The starting design was a 63-residue minibinder that laid two helices against its target, a 3'-5' exonuclease-like protein from Syzygium oleosum, possibly a single domain of it.

Target sequence: MSSHEISIIDHEIKEYTHNIYTVTFHDYSIQTMVTHSHSIATDWLTSCSSELRDVGSSRNSGLHIIGLDIGWFPNLHDQDNPVALLQIAVGMRCLIFLFQHELGIPQSLIDFLGNCSYVFVGVGIHDNVQKLVNHHGLNVTNVKDLHDWAEGCDRAEGPLS

Starting binder: MIEEYLEKIEKKVEELEEILKEKVDEEEFDEIYKMFTYAIKSLLAQALIAVIIEEKEKKKKKK

Computed backbone of the complex, before any changes:
Amino acid sequence: MSSHEISIIDHEIKEYTHNIYTVTFHDYSIQTMVTHSHSIATDWLTSCSSELRDVGSSRNSGLHIIGLDIGWFPNLHDQDNPVALLQIAVGMRCLIFLFQHELGIPQSLIDFLGNCSYVFVGVGIHDNVQKLVNHHGLNVTNVKDLHDWAEGCDRAEGPLS
Amino acid sequence: MIEEYLEKIEKKVEELEEILKEKVDEEEFDEIYKMFTYAIKSLLAQALIAVIIEEKEKKKKKK
């Protein structure tokens, strides 16, 4: 019997290009797209860009905050494995993009990560961004580590790489 | 074990939620809320990735 309460609904998409899941825990319900397809990722990113632009024009002159994380498949050769996936969270939606060597990087992802209107946030994000540059040549323009937002914390160590 | 990993994630999310509740009366609560909820969303995405990997391993064993 499972003792965890995180619930994942597989939407059982019949195409090989992507899957859609809903991840729930407490009041969080996050619809997550998982894809290696450049066209599906592009459509997802474009819909987010349009949605963010509409909200920003109504009341907010600040930057849009977007969640960013990276991951690996745990059964590969661990120490030198390239980054295997990228997580982008906008509101209650998430994209998990699966890097595939043969397909390269979609231009829409390059443009999204380089958009000066966004601030990408995460824990340990500077290290993650360095790995994206090293492994895939992906630059992320504006980043903020969540620890850096805890102003007033006495963090004399500074950023650790 | 996947179950132990998911329980660990749940505990981390609950810890962040408790801290968030303690901050509800702070003047900067909107910013604090955004900061913590993105951390929680990242943890939930990690849970999803673990489940996807576990399901793929089960399918390999059934072949």

The first helix ran along the target's H4 to I6, F25 and H26. The second made most of the interface, reaching from the target's helical L146 and W149, across its largely hydrophobic strands, to the loop at F73 and P74. All structures and binding effects here were predicted from computed models, not measured.

The first candidate combined E17D and I40M. The binder's E17 had hydrogen-bonded to target H26, and its I40 had rested on target Y28. The variant was predicted to lose much of its affinity, and it could not be placed reliably. A shorter acid may have fallen short of the histidine, or methionine may have fitted the tyrosine poorly.

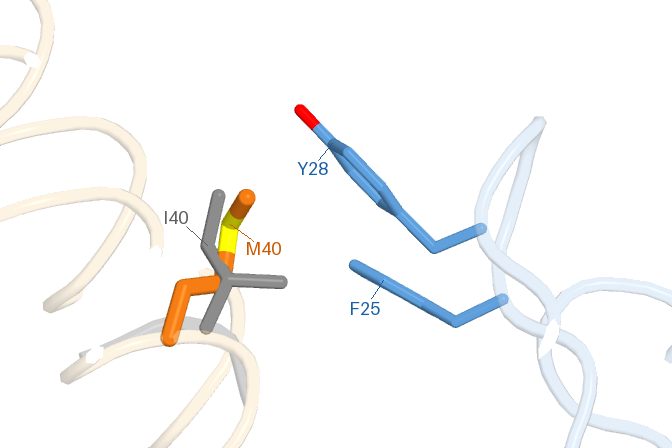
I40M beside target F25 and Y28, with the old side chain gray, the new one orange and target residues blue. Only one of the repeated predictions is pictured each time, with dashes for its possible hydrogen bonds; the text goes by what most predictions agree on, which may be fewer bonds.

E10I replaced a first-helix glutamate that lay against target H4, E5, I6 and F25 and hydrogen-bonded to the backbone of E5 and I6. In the model, it rendered the binder far less sticky, with no dependable pose. Isoleucine's side chain cannot accept hydrogen bonds, so the helix had probably lost an anchor on this loop.

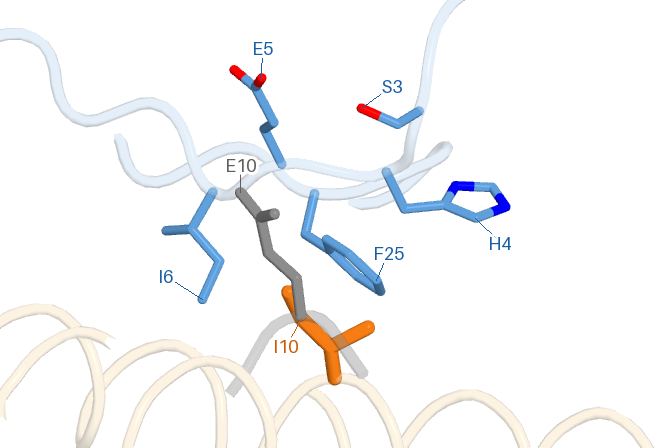
E10I with target S3, H4, E5, I6 and F25.

E10W changed the same glutamate, together with L48T at a second-helix leucine nestled among target I8, Y21, V23 and T32. Set against the working design, still the original, its predicted binding was far inferior. No clear arrangement emerged. Tryptophan could not mimic the carboxylate, and threonine probably underfilled the hydrophobic patch, though either might have sufficed.

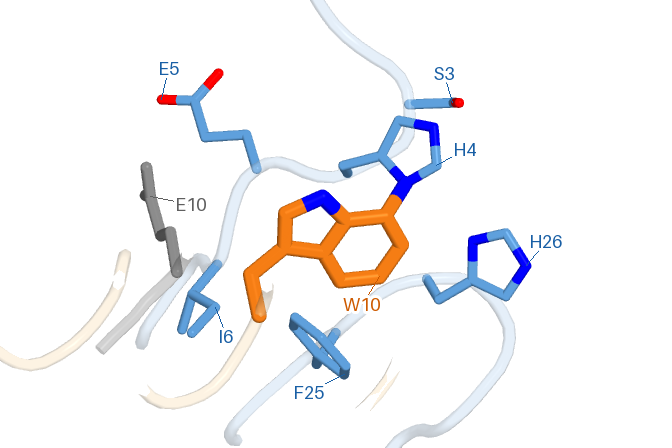
E10W with target S3 through I6, F25 and H26.

A39L and Q46E altered second-helix residues that had only grazed the target, the alanine at target L146 and the glutamine at target D69 and Q87. The variant was predicted to engage far less strongly than the working design, and its position was uncertain. Leucine may have been too bulky, or the new acid may have been repelled by target D69.

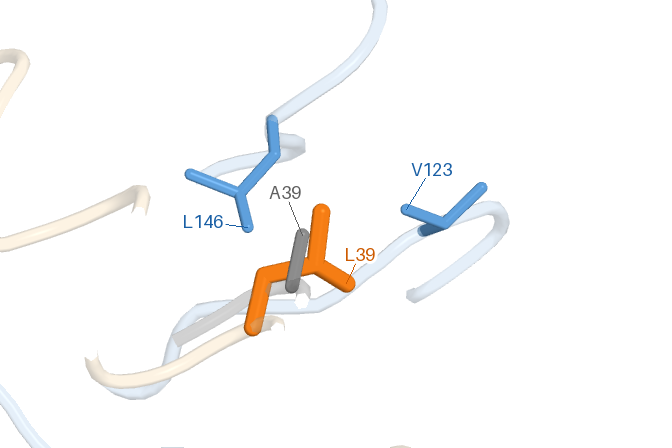
A39L near target V123 and L146.

The next candidate paired E7K, at a residue touching target H4, with S42N, at a serine hydrogen-bonded to target D69. It gained predicted affinity and became the working design. The binder's K7 made no lasting contact, but its N42 lay against target D69 and hydrogen-bonded to the backbone of target L68, while its own backbone bonded to target Q87. Nearby, binder Y38, K41 and A45 gained packing, although Y38 lost a hydrogen bond to the backbone of target I65. The longer reach of the amide seemed the likely benefit, but the mutations were not tested apart.

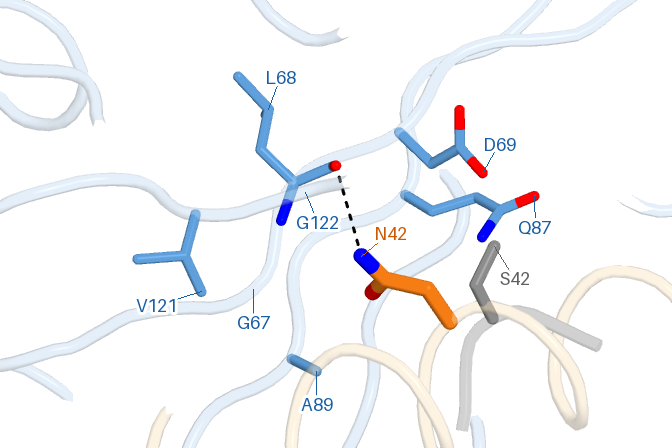
S42N among target G67, L68, D69, Q87 and V121.

K7L changed that uninvolved lysine, while A45D replaced a second-helix alanine sitting against target Q87. The pair left the modelled binder far less sticky, without a settled pose. The aspartate was the likelier culprit, since pressing a charge against the target's strands would cost it its surrounding water.

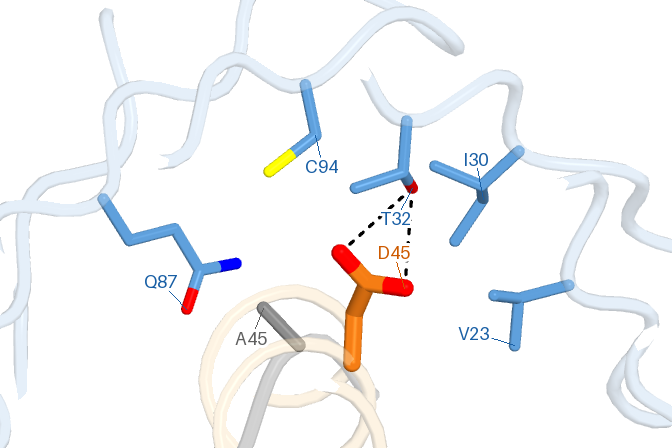
A45D with target V23, I30, T32, Q87 and C94.

E10V and E31Y removed two glutamates. Binder E10 had bonded to the backbone of target I6, and binder E31 had made a hydrogen bond to target N60 and a salt bridge with target K144. Predicted affinity fell sharply, and no trustworthy complex was found. Valine presumably failed as isoleucine had, with the lost salt bridge perhaps adding to the cost.

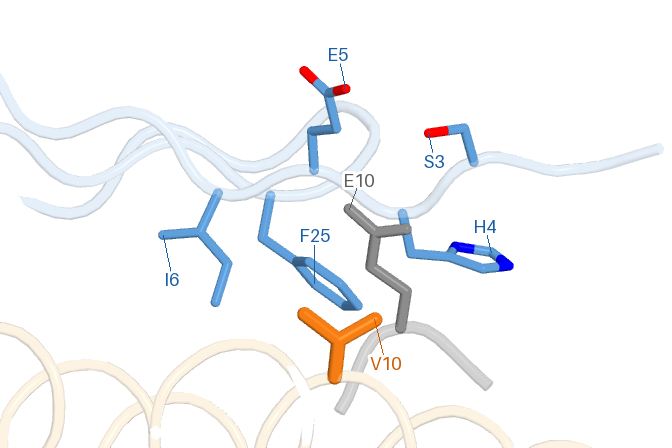
E10V beside target S3 through I6 and F25.

K56A trimmed a lysine late in the second helix that had no regular partner on the target. Compared with the working design, its computed binding was indistinguishable, and it was not kept. The alanine also stayed clear, as expected of a peripheral site. Binder Y38 regained its bond to target I65, while binder K41 left target Y28.

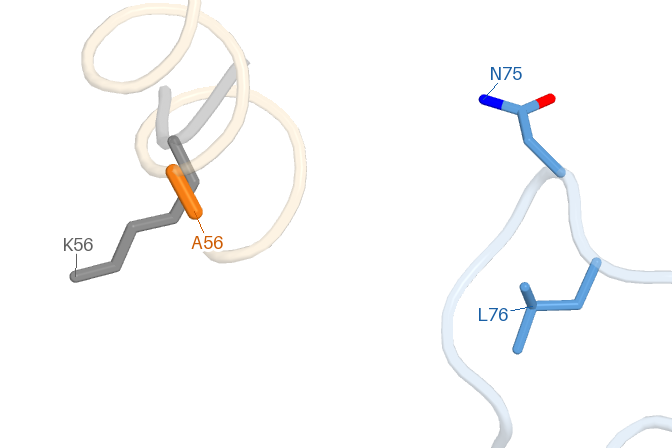
K56A near target N75 and L76.

L6V shortened a first-helix leucine that only brushed target I6, and F36Y added a hydroxyl to a second-helix ring lying against target W149. The variant was expected to engage far less strongly, and it found no convincing placement. The hydroxyl may have been unwelcome in hydrophobic surroundings, or valine, a poorer helix former, may have unsettled the binder.

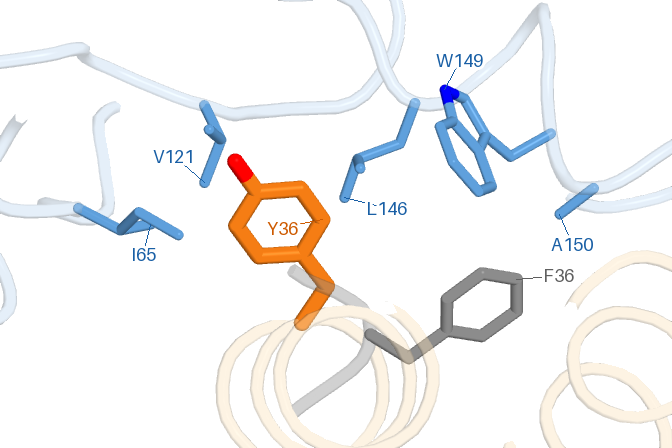
F36Y, laid onto the earlier design's pose, with target I65, V121, L146, W149 and A150.

K34E and Q46T both fell in the second helix, where the lysine had leaned on target I65 and the glutamine now hydrogen-bonded to target D69. The variant gained affinity in the prediction, and both mutations were carried forward. Binder E34 kept the I65 contact and added a salt bridge to target R59, while binder T46 hydrogen-bonded to target Q87. Binder Y38 also reached target I66. Putting an acid in place of a base beside an arginine was a plausible gain, though threonine may have contributed.

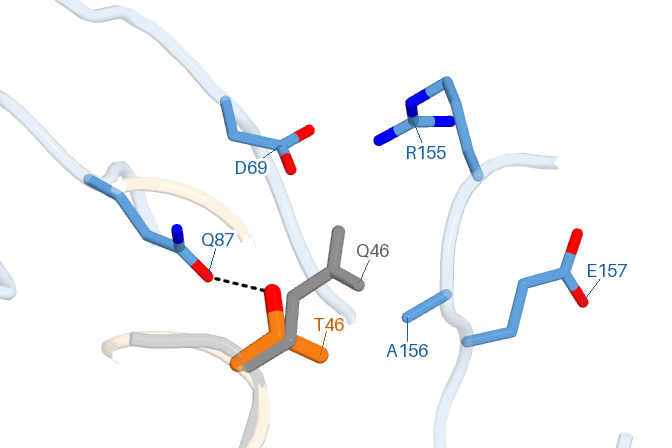
Q46T with target D69, Q87, R155, A156 and E157.

I53K replaced a second-helix isoleucine resting on target P74. It made the binder no more or less sticky in the model and was set aside. The lysine lay along target F73 and hydrogen-bonded to the backbone of target W72, apparently an even trade at this loop.

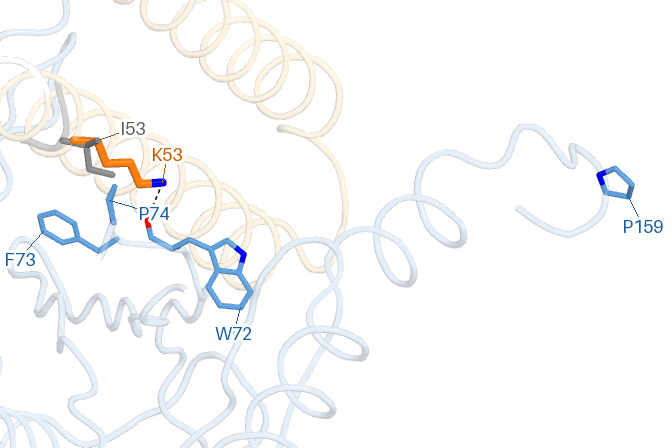
I53K beside target W72, F73, P74 and P159.

K12I and I19Q changed first-helix residues that had no persistent target contact. Against the working design, predicted binding was far inferior, with no reliable pose. The contacts did not explain this, although swapping polar and hydrophobic character could have disturbed how the binder's helices packed together.

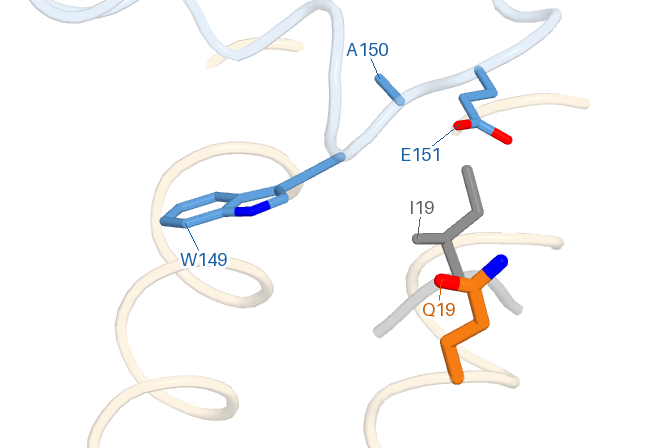
I19Q, laid onto the earlier design's pose, near target W149, A150 and E151.

Y38A removed a large second-helix ring that had touched target I65, I66, G67, A89, V90 and V121 and hydrogen-bonded to the backbone of target G91. The variant was predicted to engage more strongly and became the working design. The alanine only skimmed target I65 to G67 and V121, while binder K41 gained contact with target A89. Despite its many contacts, the tyrosine may have crowded this spot and kept the helix from seating comfortably.

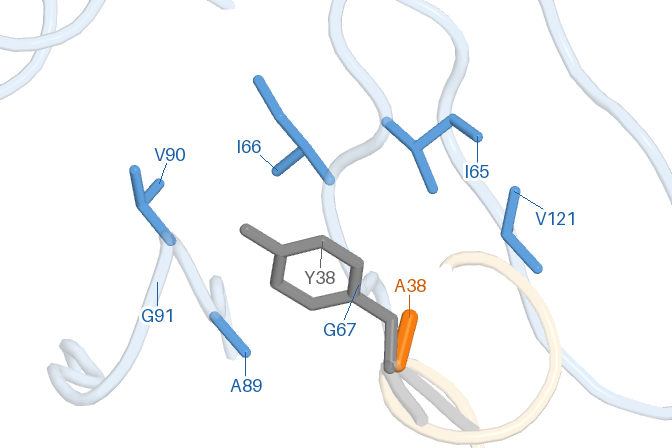
Y38A among target I65 to G67, A89 to G91 and V121.

V13I enlarged a first-helix valine lying on target F25, and I19M changed a residue with no stable target contact. The variant kept about the same predicted affinity and was not adopted. Binder I13 stayed on F25, M19 reached target A150 and E151, and binder L44 picked up target V23. The salt bridge to target R59 disappeared, perhaps offsetting those additions.

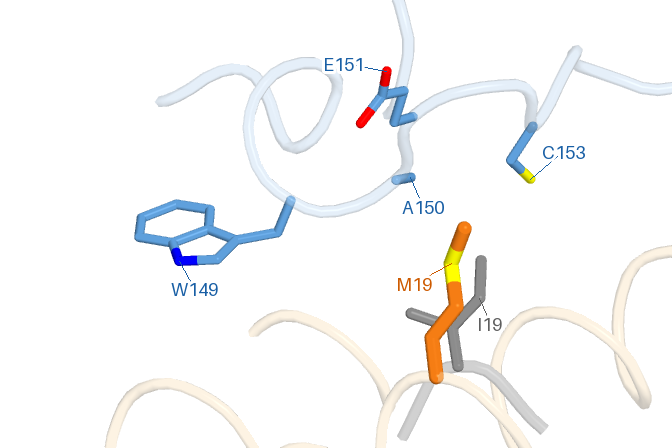
I19M with target W149, A150, E151 and C153.

K8E reversed a first-helix charge that had no steady partner, while E17M removed the glutamate hydrogen-bonded to target H26. The modelled binder was about as sticky as before, so the working design stood. Methionine lay against target H26 and Y28, and binder E14 took over the bond to H26, which may have compensated. The first helix also gained packing on target F25 and P159, while the second lost contacts, including the bond from T46 to target Q87.

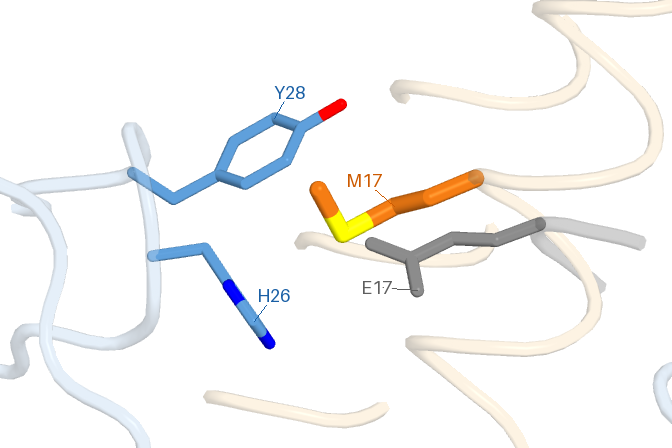
E17M beside target H26 and Y28.

E10D shortened the glutamate that lay against target E5, I6 and F25 and bonded to the I6 backbone. Set beside the working design, its computed binding was far inferior. The aspartate held no steady contact, the pose shifted, and hydrogen bonds from binder E17 to target H26 and from binder N42 to the backbone of target V121 were lost. Since the charge was unchanged, this site appeared to need glutamate's reach as well as its carboxylate.

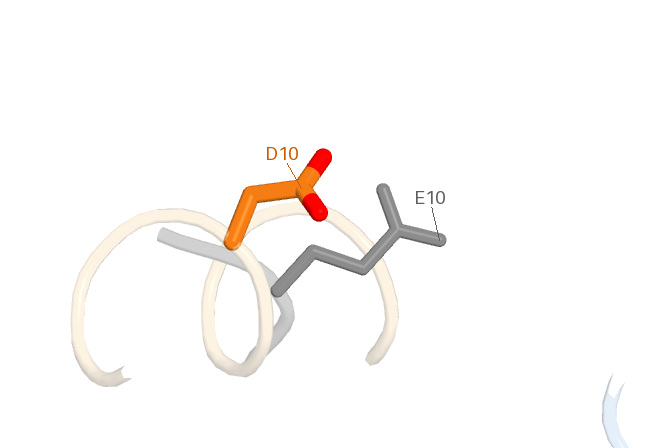
E10D, with the old binder laid onto the variant's pose.

K11R and I19M altered first-helix positions that did not consistently touch the target. The variant was predicted to engage about as strongly as the working design and was not retained. Arginine found no partner and methionine merely brushed target A150, probably too little to matter.

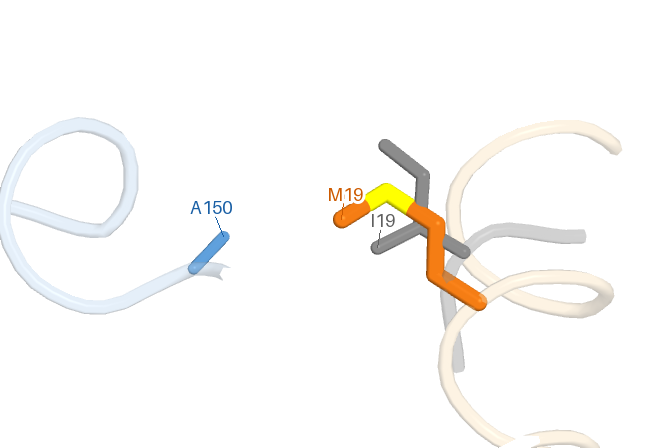
I19M near target A150.

A38S changed the lightly contacting alanine, and N42L replaced the asparagine that sat on target G67 to D69 and hydrogen-bonded to target L68, V121 and Q87. Predicted affinity held about level, and neither mutation was kept. Serine remained a glancing contact, while leucine covered target G67 to D69 and Q87 without those bonds. Its packing may have substituted for them, helped by a salt bridge from binder E31 to target K144, although binder T37 and A45 lost contacts.

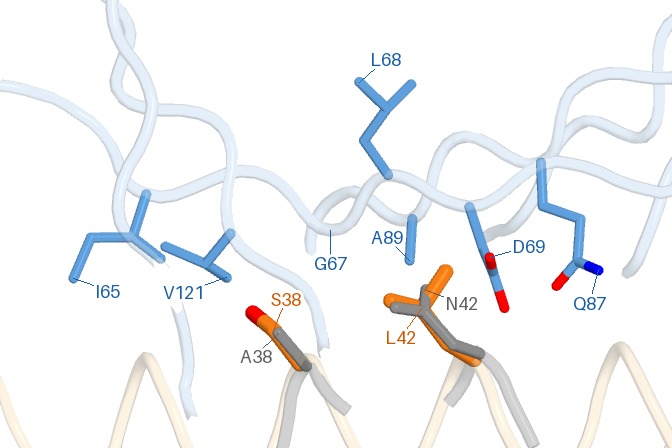
N42L and A38S with target I65, G67 to D69, Q87, A89 and V121.

I52L exchanged a second-helix isoleucine on target Y21 for its isomer. In the model, this left the binder no more or less sticky, and the isoleucine stayed. Leucine met the same ring, suggesting that either hydrophobic shape served, while binder T37 lost touch with target Y28.

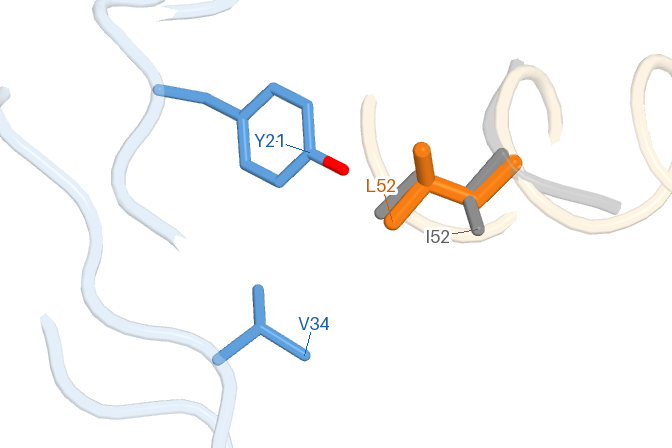
I52L beside target Y21 and V34.

The best design overall carried E7K, K34E, Y38A, S42N and Q46T. Its predicted binding was far better than the starting design's, and its interface was modelled with confidence.

Final binder: MIEEYLKKIEKKVEELEEILKEKVDEEEFDEIYEMFTAAIKNLLATALIAVIIEEKEKKKKKK

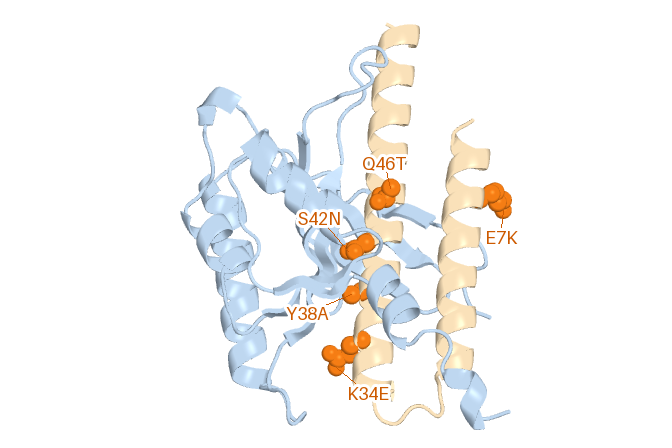
The whole final complex, with the target pale blue, the binder pale orange and side chains that differ from the start as orange spheres.

On the binder's first helix, the predictions favored glutamate at position 10 above all, reaching the backbone of target I6. Every candidate that replaced it fared far worse, including isoleucine and aspartate tested alone. Beside it, a hydrophobic residue at binder position 13 covered target F25, and a glutamate at 17, or alternatively 14, bonded to target H26.

On the second helix, they favored a small residue at 38, asparagine at 42 (with leucine comparable alongside serine at 38), and an acid at 34 facing target R59 together with threonine at 46. Hydrophobic side chains flanked this center: binder M35 and F36 on target L146 and W149, and binder I40, L44, L48, I49 and I52 across the target's strands. From paired mutations only, the predictions also argued against acids at binder positions 45 and 46, bulk at 39, and added polarity at 19, 36 or 48. Extra contacts at the edges brought no clear predicted gain, whereas making room at position 38 did.